# Nanobody design against a bacterial metal resistance protein

Target, a bacterial metal resistance protein: MQHEHKKHKEITSRLKRVNGHLLKVIAMLENDEECIDIAQQLHAVERALNGAKKALIYNHVNDCLEEKSGTSKSVLEEFKQITKYM

Starting nanobody (each chain is numbered sequentially, without an antibody scheme): QVQLQESGGGLVQPGGSLRLSCAASGRTTSALEIGWFRQAPGKGREFVASIGYYNGFIDYTDSVKGRFTISRDNAKNTMYLQMNNLKPEDTATYYCARDDNGRYYDYGRGFDHWGQGTQVTVSS

The two are predicted to dock like this:
Amino acid sequence: MQHEHKKHKEITSRLKRVNGHLLKVIAMLENDEECIDIAQQLHAVERALNGAKKALIYNHVNDCLEEKSGTSKSVLEEFKQITKYM
Amino acid sequence: QVQLQESGGGLVQPGGSLRLSCAASGRTTSALEIGWFRQAPGKGREFVASIGYYNGFIDYTDSVKGRFTISRDNAKNTMYLQMNNLKPEDTATYYCARDDNGRYYDYGRGFDHWGQGTQVTVSS
């Protein structure tokens, strides 16, 4: 749907930026840059990726709550499945 | 250590074109992302366009899609913004910006280095 499509475009953009950052970390390794600098950049990539994941999960939870439909069992099963990734 | 210098601003009639340049100098390591922002009088700074250094991902704000084109020339350490079909609402100070460190704290993105700005005025 149009609303969900816009949310995925934002998350897609975040992930494309994380992808570029990870490519920089790979280049730093190939150029034998200092370990502490590489670790700091890789940590930033990990945090950015986790932020994108949380945003995706948050959007899914909000969509479930806004639908207000379905059975409570169906909503519980979706929450159980999604929490594996938190 | 990195200095950014914009050029190419000026006065232009509606429907006209300008090309902005952003030259980087100093110790220029590879950036993560390079882009353009603008600030109209009495308003906040807004994102215009960016390009990812390593993957070439290009992003535009909706109001400029189809009219503006970002590009770069790595040999010259220079980024460009080609602005076509200019409108009065494009009047602003345009800033080039560079992100070297990728500070993605949850939803954030940040640019570490900024230029001084170049004025673009589209007269009615």

All structures and outcomes here are computed predictions, evaluated at the binding interface, rather than measurements.

## Y54W

Y54W, in the binder's CDR2, makes a far poorer predicted binder than the starting sequence. Tyr54 lies against the target's Leu23 and Lys24, whereas the tryptophan variant cannot be placed reliably. Both residues are aromatic, so the larger double ring may simply not fit this helical surface.

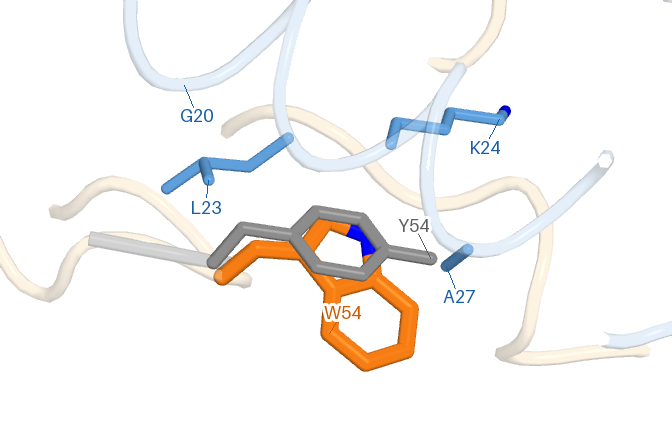
Y54W laid onto the parent's pose near target Gly20, Leu23, Lys24 and Ala27, with the old side chain gray, the new one orange and target residues blue. These views use one predicted model apiece and draw its polar contacts as dashes; some don't hold up in repeat predictions, and the text doesn't count them.

## N55Y, D100P, N101R and Y104D

Together, N55Y, D100P, N101R and Y104D come out far behind in the prediction. In the parent sequence, Asn55 hydrogen bonds to the target's Asn19 and Lys16 backbone, and Asp100 bonds through its own backbone to target Lys24. Asn101 grazes target His21 and Gln41, while Tyr104 rests on His21 and Ala48. The variant has no dependable pose, and no single replacement can be blamed.

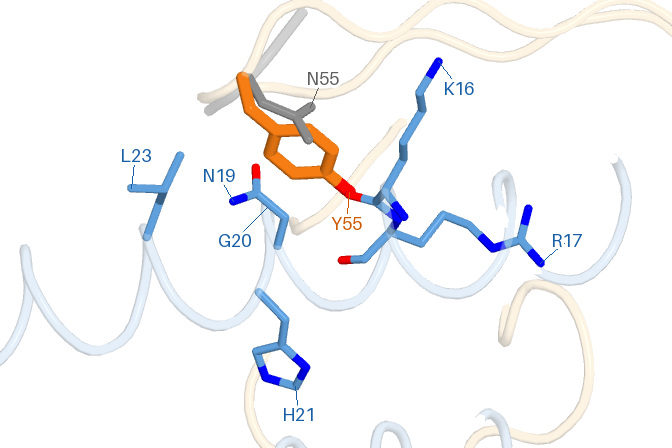
N55Y laid onto the parent's pose, near target Lys16, Asn19 and Gly20.

## E33S, D59K, N101T and R109I

Predicted affinity falls with E33S, D59K, N101T and R109I. The binder's Glu33, Asp59 and Arg109 all lie near target Arg17. Ile109 removes a likely repulsion there but gives up close contact, Ser33 has no lasting partner, and Lys59 and Thr101 stay marginal. Binder Tyr105 gains a hydrogen bond to target His21. Losing both acids beside an arginine could explain the decline, though these edits are not separated.

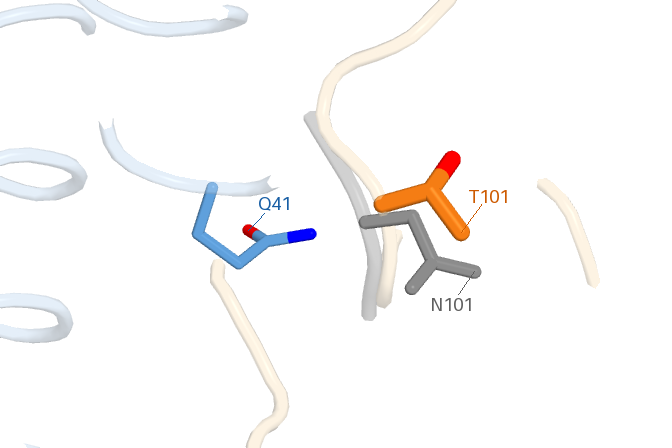
N101T beside target Gln41.

## N55Y

N55Y alone is inferior by the score. Asn55 sits over target Gly20 and hydrogen bonds to Lys16 and Asn19, but tyrosine only leans on Lys16. Elsewhere, the binder's Glu33 and Asp59 gain salt bridges to target Arg17, Arg109 loses contact with it, and Tyr54 reaches target Gly20. The gains apparently do not make up for the small amide's hydrogen bonds.

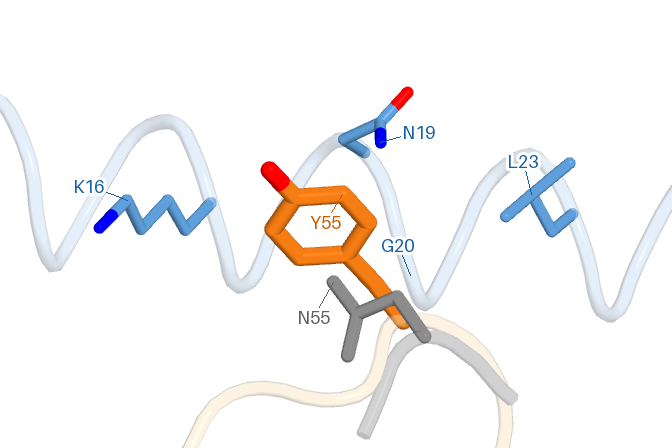
N55Y among target Lys16, Asn19, Gly20 and Leu23.

## F57V

With F57V in CDR2, the nanobody is predicted to bind far worse. Phe57 covers the target's Ser13, Lys16 and Arg17, and with valine no convincing complex emerges. A flat ring can lie along the long lysine and arginine side chains, which a short, branched residue probably cannot reach.

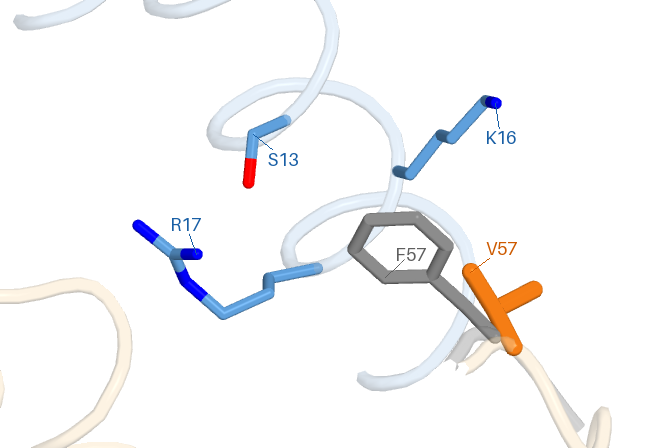
F57V laid onto the parent's pose at target Ser13, Lys16 and Arg17.

## L32W, F57R, Y104D and Y107R

The combination of L32W, F57R, Y104D and Y107R is a much poorer predicted binder. Besides Phe57 and Tyr104, it replaces Leu32, which meets target His21 and Lys24, and Tyr107, which meets target Arg14. Its position on the target is unresolved. New arginines facing a basic surface are a plausible liability, but any of these edits could contribute.

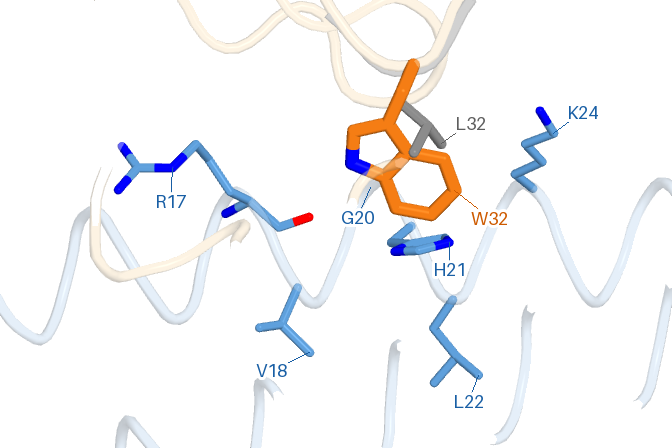
L32W laid onto the parent's pose, near target Gly20, His21 and Lys24.

## G102L

G102L in CDR3 leaves the score about level, and the parent sequence is kept. Gly102 only brushes target His21 and Ala44, and leucine finds no consistent partner. Binder Asn101 gains a hydrogen bond to target Gln41 and Tyr107 reaches target Arg47, without a net benefit.

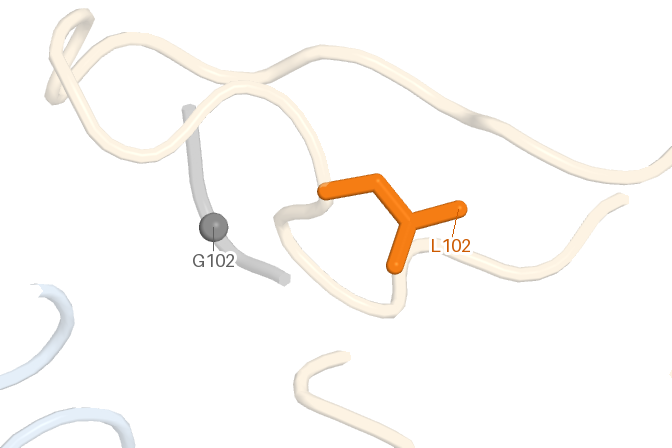
G102L with the old binder laid onto the new pose, where no target residue is close enough to be drawn.

## G52N, Y104M, Y105M and Y107D

Predicted affinity rises with G52N, Y104M, Y105M and Y107D, and this variant becomes the parent sequence. Gly52 has no stable contact, whereas Asn52 settles against target Gly20, as does the neighboring Tyr54.

CDR3, however, loosens. Met104 gives up the tyrosine's contacts with target His21 and Ala48 for glancing ones with Ala44, Arg47 and Ala48. Met105 loses target Arg47, and Asp107 only skims target Arg14. A closer CDR2 fit or an added acid near basic residues might help, but the contacts do not clearly explain the gain, and it belongs to the set as a whole.

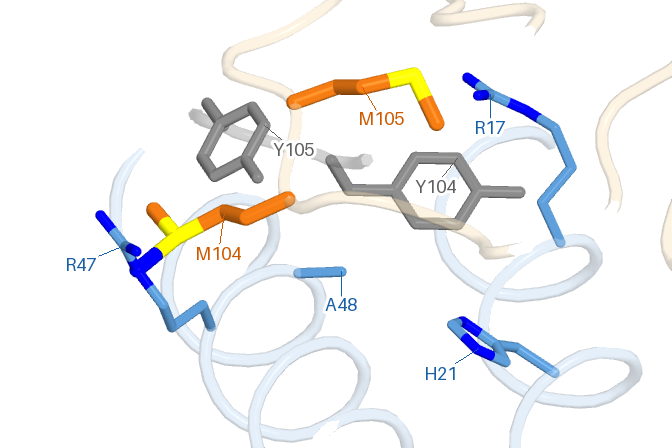
Y104M and Y105M near target Arg17, His21, Arg47 and Ala48.

## D100Y

D100Y in CDR3 makes little difference to predicted binding and is not carried forward. Tyrosine keeps the hydrogen bond that Asp100 makes to target Lys24. That bond uses the binder's backbone, which probably explains why the side chain can change so much.

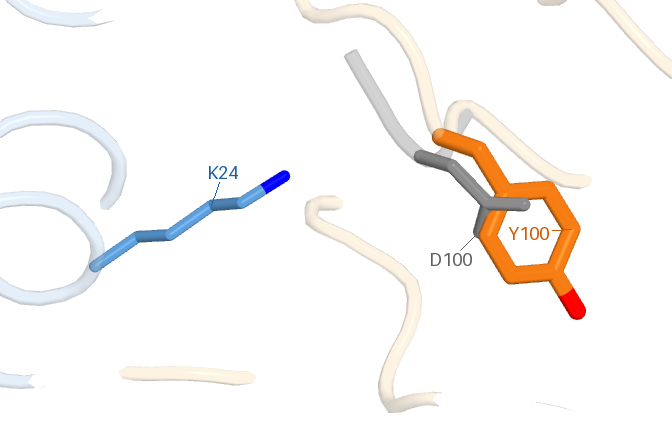
D100Y beside target Lys24.

## Y54L

Y54L comes out far behind the parent sequence in the prediction. Tyr54 now spans the target's Gly20, Leu23 and Lys24, and the leucine variant has no trustworthy placement. Taken with the tryptophan result, this suggests that the site needs tyrosine's particular size and shape, beyond a merely hydrophobic or aromatic side chain.

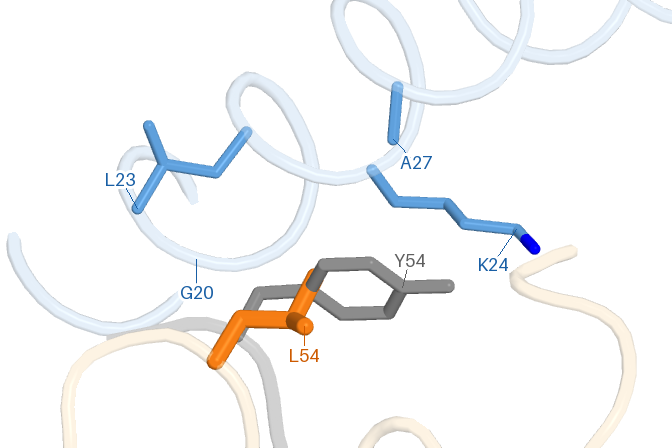
Y54L near target Gly20, Leu23, Lys24 and Ala27.

## N55E

N55E sharply lowers predicted affinity. Glutamate still touches target Asn19 and Gly20 but makes neither of asparagine's hydrogen bonds. Binder Asn52 also loses target Gly20, and Phe57 loses target Arg17. An acid might seem suited to the nearby Lys16, but glutamate is longer than asparagine and cannot donate a hydrogen bond to a backbone carbonyl.

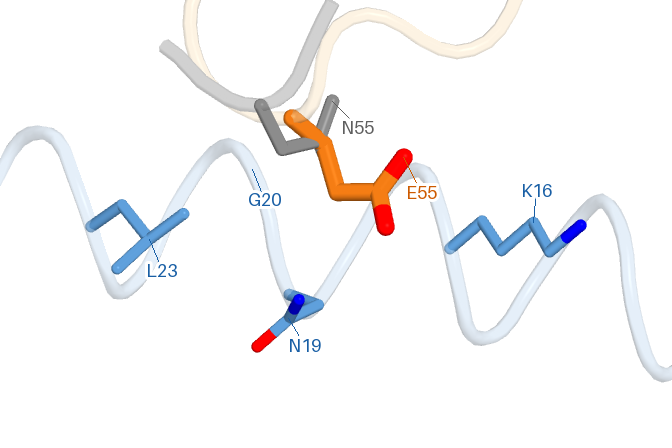
N55E among target Lys16, Asn19, Gly20 and Leu23.

## N55W

The N55W variant is far inferior by the score. Asparagine's bonds to target Lys16 and Asn19 give way to a complex too uncertain to interpret. Target Gly20 has no side chain and lets the binder come close to the helix, so a bulky ring probably obstructs that approach.

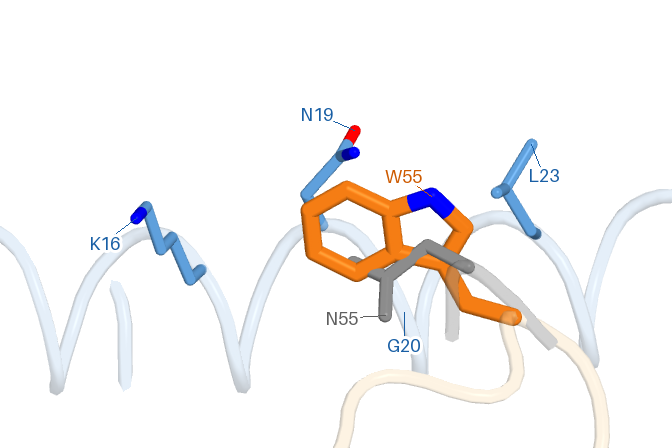
N55W near target Lys16, Asn19, Gly20 and Leu23.

## D100S

Predicted binding is essentially unchanged by D100S, so the parent sequence stays. Serine preserves the backbone hydrogen bond to target Lys24, just as tyrosine does. An acidic, an aromatic and a small polar side chain thus all serve about equally here.

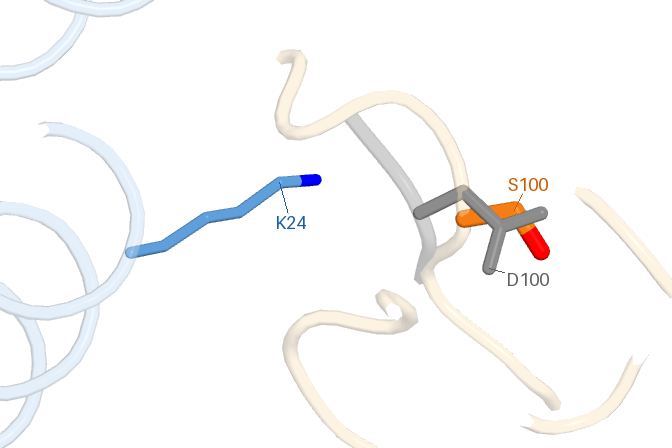
D100S beside target Lys24.

## F57R

On its own, F57R is predicted to bind much worse. The phenylalanine ring over target Ser13, Lys16 and Arg17 is gone, and the variant finds no reliable position. Charge repulsion may contribute, but neutral valine also fares very poorly, so loss of the ring is the likelier common cause.

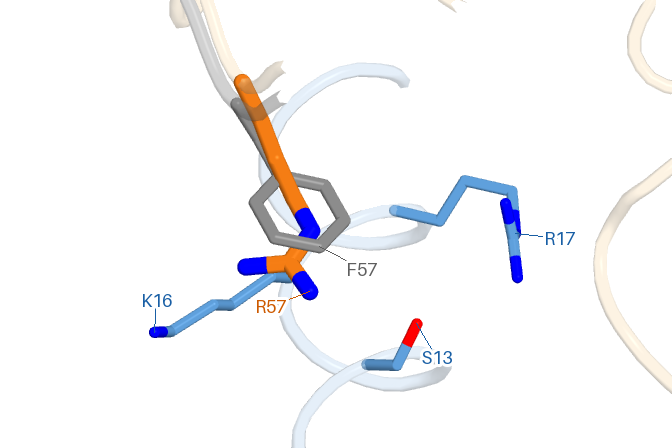
F57R at target Ser13, Lys16 and Arg17.

## M105Y

M105Y, which restores the starting residue, comes out ahead in the prediction and joins the parent sequence. Met105 has no persistent contact, while Tyr105 nestles against the target's Arg14, Arg17 and Ala48. This differs from its original contact with Arg47, and its broad ring plausibly suits the flat faces of the arginines.

More of the binder also engages target Arg17: Glu33 forms a salt bridge, Ser50 a hydrogen bond and Asp59 a close contact. The gain comes despite binder Asn52 easing off target Gly20, and despite lost backbone hydrogen bonds from Asn101 to target Gln41 and from Asp106 to target Arg14.

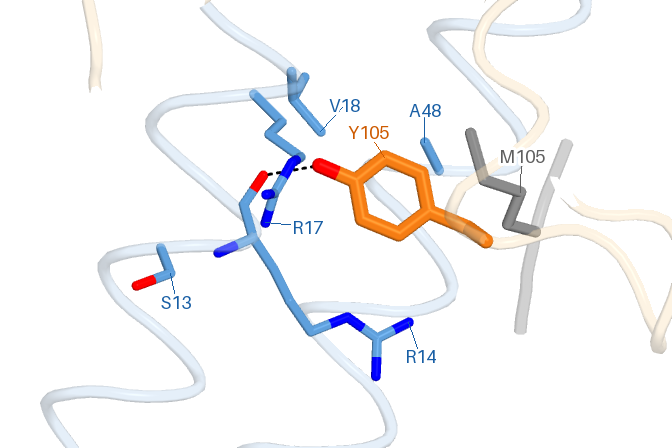
M105Y among target Ser13, Arg14, Arg17, Val18 and Ala48.

## N52G, F57Y, M104Y and D107Y

N52G, F57Y, M104Y and D107Y together yield a far poorer predicted binder. In the parent sequence, Phe57 and Met104 both lie against target Arg17, Asn52 is marginal and Asp107 has no firm contact. The variant cannot be positioned with confidence.

The reversions make this the starting sequence plus F57Y, and the starting sequence does have a defined pose. That casts suspicion on the added hydroxyl at 57, although the drop from the parent also includes undoing the earlier gains.

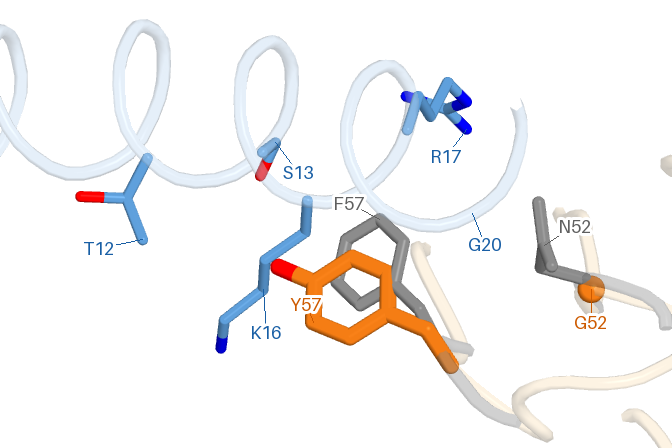
F57Y and N52G laid onto the parent's pose, near target Ser13, Lys16, Arg17 and Gly20.

## N55L

Predicted affinity falls steeply with N55L. Leucine touches target Asn19, Gly20 and Leu23 but cannot reproduce asparagine's hydrogen bonds. The binder's Ser50 and Asp59 also lose their hold on target Arg17, and Phe57 loses target Ser13. Because leucine is close to asparagine in size, the amide's chemistry seems to matter as well as its compactness.

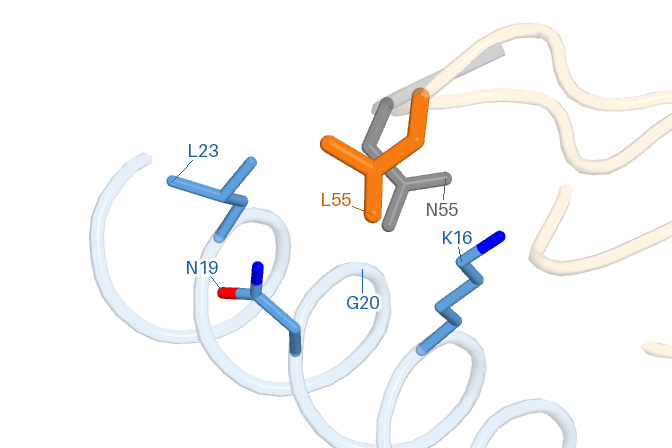
N55L among target Lys16, Asn19, Gly20 and Leu23.

## Final design

The best design overall carries G52N, Y104M and Y107D relative to the start. It is predicted to bind far better than the starting nanobody, with moderate confidence in the modelled interface.

Final sequence: QVQLQESGGGLVQPGGSLRLSCAASGRTTSALEIGWFRQAPGKGREFVASINYYNGFIDYTDSVKGRFTISRDNAKNTMYLQMNNLKPEDTATYYCARDDNGRMYDDGRGFDHWGQGTQVTVSS

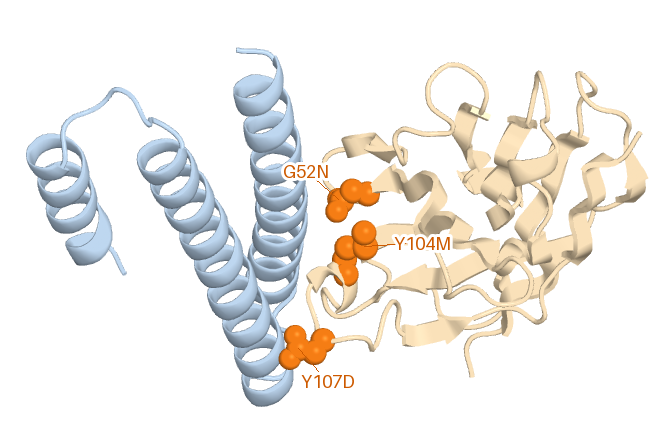
The final complex, with the target pale blue, the binder pale orange and side chains that differ from the start as orange spheres.

## What the predictions favor

The predictions favor a closely fitted CDR2 along the target helix from Ser13 to Lys24. Binder position 54 prefers tyrosine over target Gly20, Leu23 and Lys24. Position 55 prefers asparagine, whose small amide bonds to target Asn19 and the Lys16 backbone. Position 57 prefers phenylalanine across target Ser13, Lys16 and Arg17.

Target Arg17 is the other focus. In the final model, the binder's Glu33 and Asp59 form salt bridges with it, Ser50 adds a hydrogen bond, and Met104 and Tyr105 lie against it. Tyrosine at 105 is favored over methionine, while Asn52, Met104 and Asp107 are supported only as a group. Binder Leu32 covers target His21 and Lys24, and Asp106 pairs with target Arg47, though neither is tested alone.

Position 100 tolerates varied side chains while its backbone bond to target Lys24 persists, and leucine at 102 makes little difference. The changes to avoid are resizing the ring at 54, exchanging the amide at 55 for a bulky, acidic or hydrophobic group, and removing the ring at 57. More tentatively, the predictions disfavor a hydroxyl at 57 and the loss of acids around target Arg17.